Mutational analysis of a minibinder against L-threonylcarbamoyladenylate synthase

The target was L-threonylcarbamoyladenylate synthase from the Patescibacteria group, an enzyme that makes a precursor for tRNA modification. The site spanned several strands and loops bearing hydrophobic, polar and charged side chains. All structures and binding outcomes described here were predicted by computation, and none was measured experimentally.

Target sequence: MKKNSSDPSASKTISLFKRNRIGVIPTDTIYGVAASAWSKKTVERAYKIMKRNPKKPFIILISSTRDLTLFSIKIDSTAKNILKKIWPGKVSVILPIKTKKFEYLHRGTKTLAFRVPKKKSLINLIKKTGPLISSSANPESIKSAETIAEAKKYFGNKVDFYTGGGKMKSLPSSLVEIKSGRVSIMREGSGKIPKKLLENNQ

Starting binder, 81 residues: MKFKYTVILERWAGIYELQLYVEKDGDPYFEGILYIELQVKDDKEAKKIYKEIKKKVAKKKEEKVDKEIKKFLKKNYPKSF

Each round applied one or more mutations to the running best binder and compared the variant with it.

Round 1. L9E and W12M altered the binder's first strand. L9 had grazed target M186 and R187, while W12 had rested against P57, I94, L112 and A113 and hydrogen-bonded to T111. Predicted binding was weaker, and the variant could not be placed reliably. Losing the aromatic ring or putting a charge at a hydrophobic position could have been responsible.

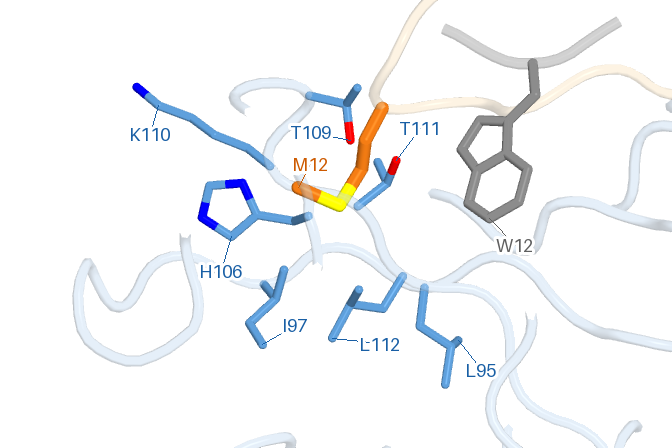
W12M overlaid on the earlier pose near target T109, T111 and L112, with the old side chain gray, the new one orange and target residues blue. Each close-up shows one of several predicted models, with close polar atoms joined by dashes; the text counts only contacts that most of the models share.

Round 2. F30L replaced a binder loop residue that lay against target L171. Predicted affinity was essentially unchanged. Leucine touched both S170 and L171, suggesting that an aliphatic side chain could cover this spot about as well as a ring.

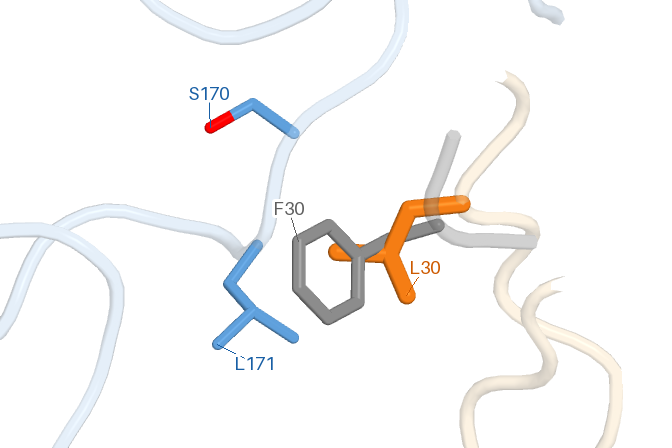
F30L beside target S170 and L171.

Round 3. I15L changed a second-strand residue in contact with target K55 and K56. The variant matched the running best in predicted binding. Leucine kept both contacts, probably because either isomer could lie along the lysines' hydrocarbon stems.

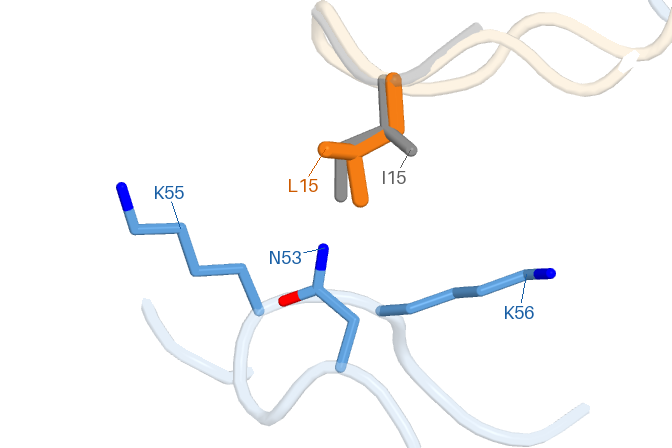
I15L with target N53, K55 and K56.

Round 4. L9Q, R11K and F30L were combined. L9 had lightly touched target M186 and R187, and F30 had met L171. R11 had hydrogen-bonded to the target's I185 backbone and lain against M186, pairing with it backbone to backbone. Predicted affinity was far lower, with no dependable pose. Since F30L alone was tolerated, suspicion fell on the first strand, where L9 had again become polar.

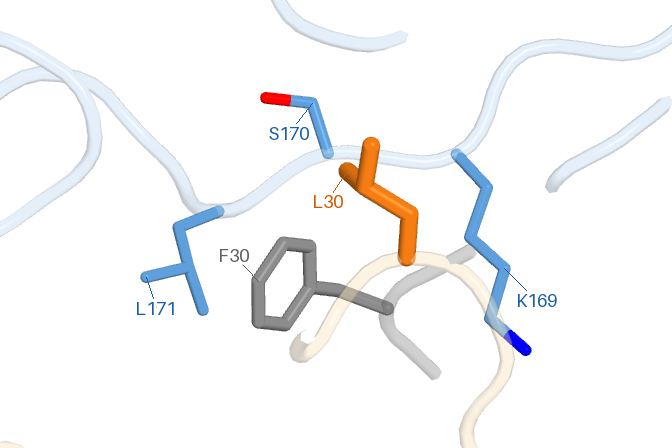
F30L near target K169, S170 and L171.

Round 5. L9E was paired with E37F. L9 had skirted target M186 and R187, while third-strand E37 had hydrogen-bonded to N53 near the like charge of E140. Predicted binding was much weaker, and no trustworthy pose emerged. Every variant replacing L9 had fared poorly, so this leucine may have supported the binder's fold, although it was never changed alone.

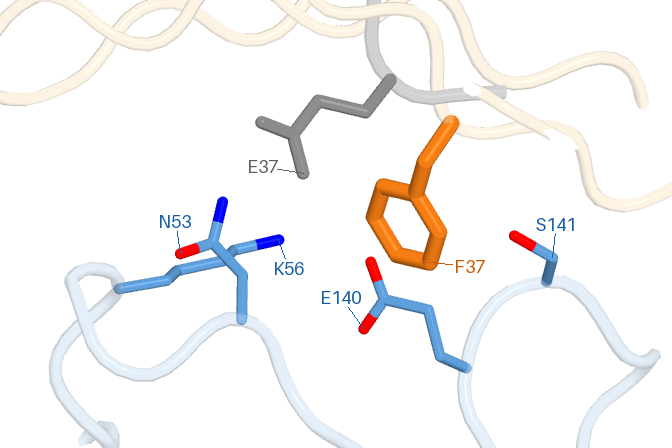
E37F among target N53, K56, E140 and S141.

Round 6. Y35Q removed a third-strand ring that had rested on target S141, I142 and K143. Predicted affinity was higher, and the variant became the running best. Glutamine only brushed S136, N138 and S141, while binder E10 gained contact with target L175. A slimmer side chain may have suited this largely polar stretch and let the first strand settle differently.

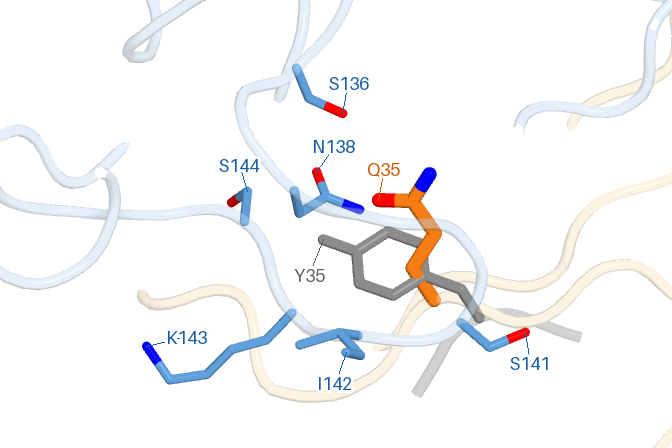
Y35Q with target S136, N138 and S141 through S144.

Round 7. W12Y, F30L and G32N were introduced together. W12 had contacted target P57, I94, T111, L112 and A113, F30 had met L171 and the S170 backbone, and G32 had grazed K143 and E146. Predicted binding held level, so none was retained. Tyrosine kept the T111 hydrogen bond and traded L112 for L175, L30 preserved the loop contacts, and N32 hydrogen-bonded to target S144 and E146. Contacts lost by binder E10, A13 and E31 may have offset the additions.

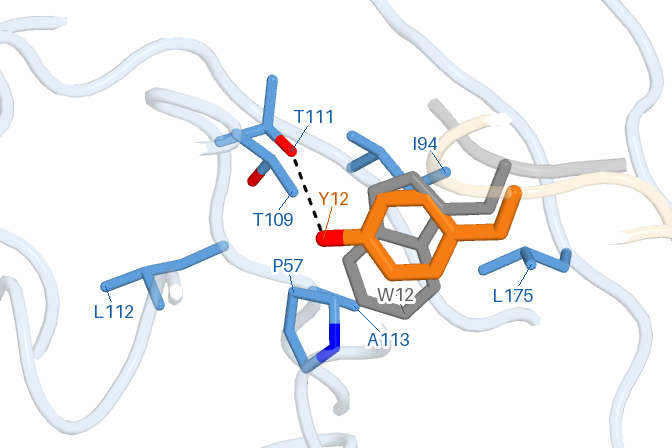
W12Y amid target P57, I94, T111, L112, A113 and L175.

Round 8. Y21W enlarged a second-strand ring lying on target L171 and P172, and G32D added a side chain where glycine had skimmed K143 and E146. There was no appreciable change in predicted affinity. Tryptophan kept the same partners and aspartate hydrogen-bonded to target S144. These bonds were perhaps balanced by the loss of binder D27's salt bridge to K169 and F30's backbone bond to S170.

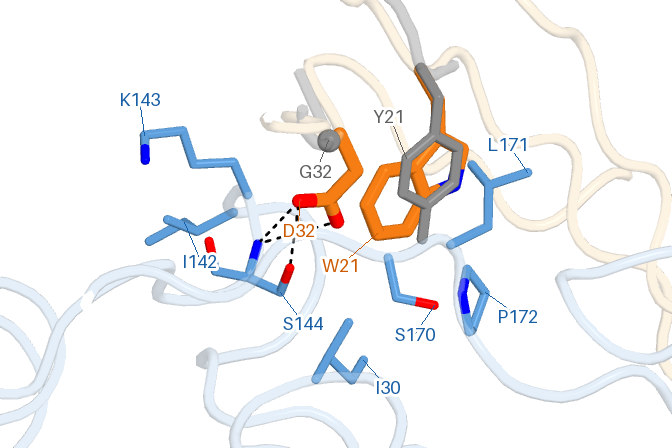
Y21W and G32D with target K143, S144, L171 and P172.

Round 9. Q19I and G32R changed residues with only glancing contacts, Q19 to target P172 and R187, and G32 to K143 and E146. Predicted binding was far weaker. I19 made no persistent contact, and although R32 hydrogen-bonded to target N138 and the I142 backbone, binder I8, E10 and F30 each lost an interaction. The long arginine may have displaced the binder, but Q19I could also have contributed.

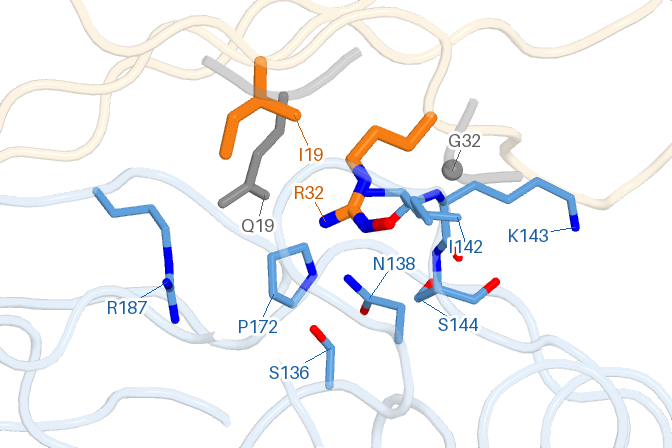
G32R and Q19I with target N138, I142, K143, P172 and R187.

Round 10. W12Y, Y21F and I33L spanned three binder strands. W12 had occupied the target patch around P57, I94 and T111, Y21 had covered L171 and P172, and I33 had just reached K143. Predicted binding was stronger, and all three were carried forward. Y12 kept the T111 hydrogen bond and reached L175, F21 retained its partners, and L33 had no lasting contact. Because W12Y had brought similar contacts without a gain in round 7, the benefit may have come from a less polar ring at 21 or from L33 acting within the binder.

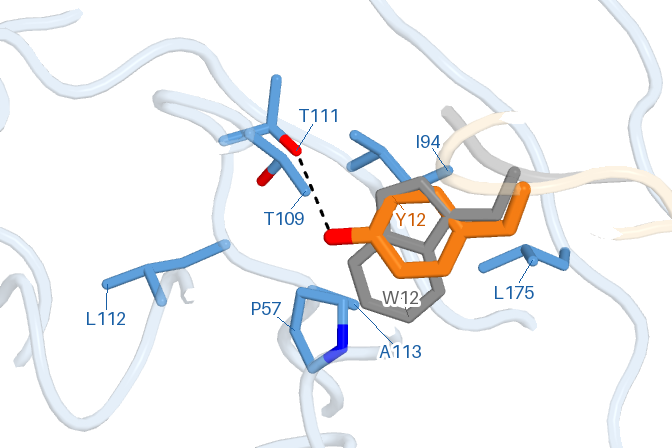
W12Y surrounded by target P57, I94, T111, A113 and L175.

Round 11. D25N and Y29N altered a binder loop in which D25 had no regular target partner and Y29 leaned on K169. The pair gave higher predicted affinity and joined the running best. N25 still made no stable contact and N29 still met K169, so the contacts did not explain the gain.

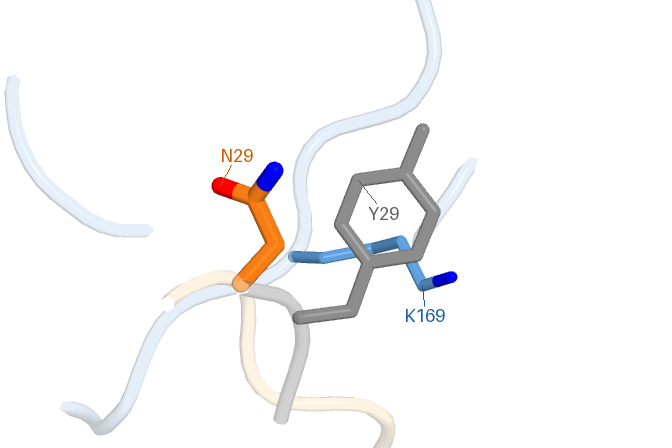
Y29N next to target K169.

Round 12. Q19Y and Q35S replaced two glutamines, Q19 having brushed target P172, and Q35 having skimmed S136, N138 and S141 through S144. Predicted affinity was lower. Y19 lightly touched K56 and R187, S35 grazed only S141 and I142, and binder I8 lost target P172. Tyrosine may have been too bulky or serine too short.

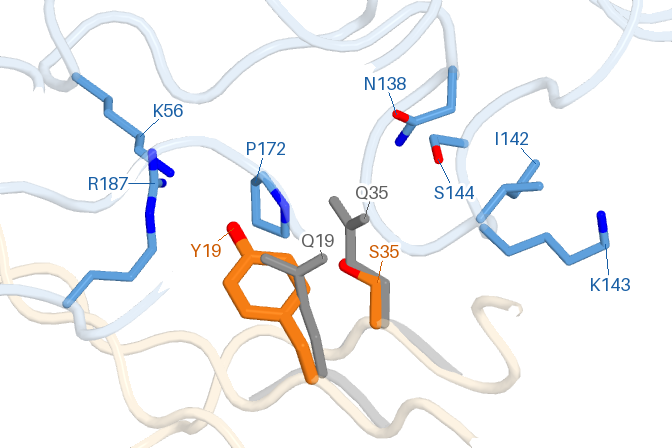
Q35S and Q19Y near target K56, N138, I142, P172 and R187.

Round 13. Y12D was combined with I15Q. Y12 had sat against target P57, I94 and L175 while hydrogen-bonding to T111, and I15 had lain along N53, K55 and K56. Much weaker binding was predicted, without a reliable pose. A small, charged aspartate probably suited the hydrophobic patch poorly, though its effect could not be separated from that of I15Q.

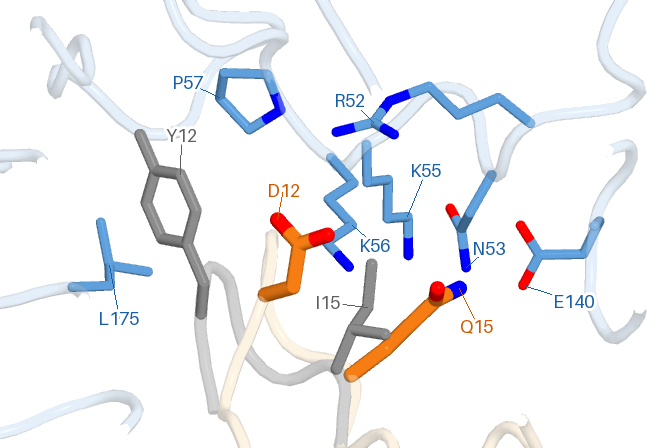
Y12D and I15Q overlaid on the earlier pose, with target N53, K55, K56, P57 and L175.

Round 14. The mutations were R11K, E17Q and Q35R. R11 had engaged target I185 and M186, E17 had sat near the like-charged E140, and Q35 had lightly met the stretch from S136 to S144. Predicted affinity stayed about the same. K11 kept the M186 backbone pairing but not the I185 bond, and Q17 removed the acidic pairing with E140. R35 hydrogen-bonded to target S136 and lay against the adjoining loop. Its proximity to the target's positive K56, and the loss of binder Y12's bond to T111, may have cancelled any benefit.

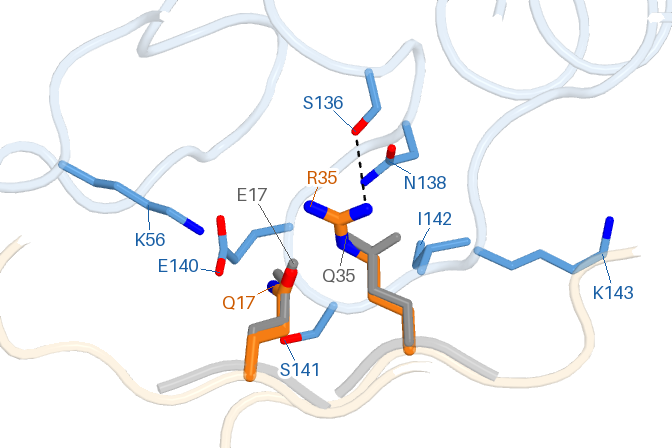
Q35R and E17Q with target K56, S136, N138 and E140 through K143.

Round 15. F21Y and N29Y restored two starting residues, alongside E37D. F21 had covered target L171 and P172, N29 had touched K169, and E37 had lain near E140. Predicted affinity fell sharply. Y21 kept the ring's contacts, but Y29 and D37 had no consistent partners, and hydrogen bonds to target T111 and S170 disappeared. The result was consistent with F21 or N29 having contributed to the earlier gains, although E37D remained a possible cause.

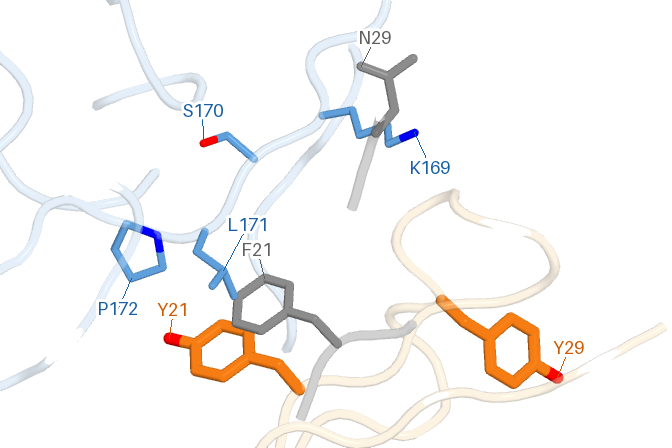
F21Y and N29Y beside target K169 through P172.

Round 16. G32N was tested alone, at a glycine whose backbone had hydrogen-bonded to target E146. Predicted binding was comparable, and glycine stayed. Asparagine kept that bond, touched K143 and bonded to the S144 backbone, while binder R11 lost its bond to target I185. The added polar contacts apparently brought no net advantage.

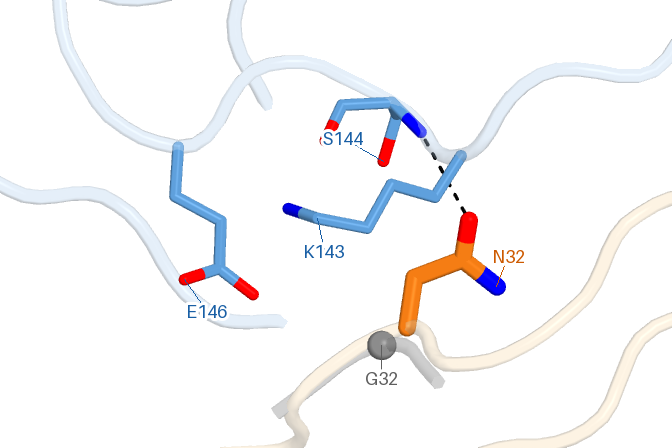
G32N with target K143, S144 and E146.

The best design overall came from round 11 and carried W12Y, Y21F, D25N, Y29N, I33L and Y35Q. Its predicted binding was far stronger than that of the starting binder, and its interface was modelled with confidence.

Final binder: MKFKYTVILERYAGIYELQLFVEKNGDPNFEGLLQIELQVKDDKEAKKIYKEIKKKVAKKKEEKVDKEIKKFLKKNYPKSF

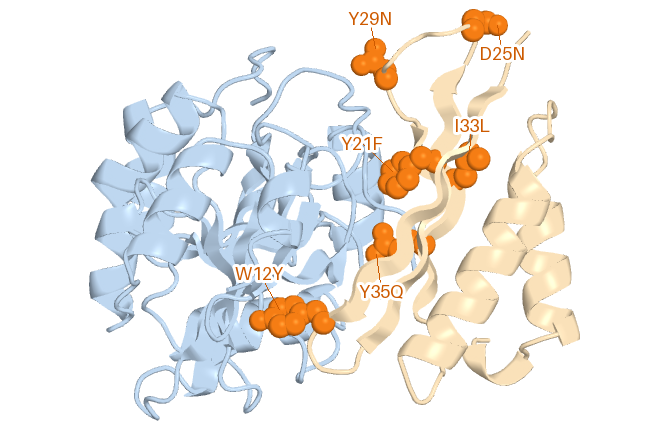
The whole final complex, with the target pale blue, the binder pale orange and side chains that differ from the start as orange spheres.

The predictions favored a binder whose first strand paired with the target M186 backbone through position 11, where arginine or lysine served. On that strand, E10 formed salt bridges to target K56 and R187, and I8 covered L171, P172 and R187, though neither was varied. Position 12 was best aromatic, with tyrosine or tryptophan meeting target P57 and I94 and hydrogen-bonding to T111. Hydrophobic residues suited the other main contacts: isoleucine or leucine at 15 against target K55 and K56, a ring such as phenylalanine at 21 against L171 and P172, and phenylalanine or leucine at 30 against L171. Glutamine was preferred to tyrosine at binder position 35, the only gain traced to a single mutation, and asparagines at 25 and 29 were favored as a pair. On evidence from combined mutations only, the predictions argued against polar replacements for binder L9, loss of the ring at 12, isoleucine or tyrosine at 19, and arginine at 32.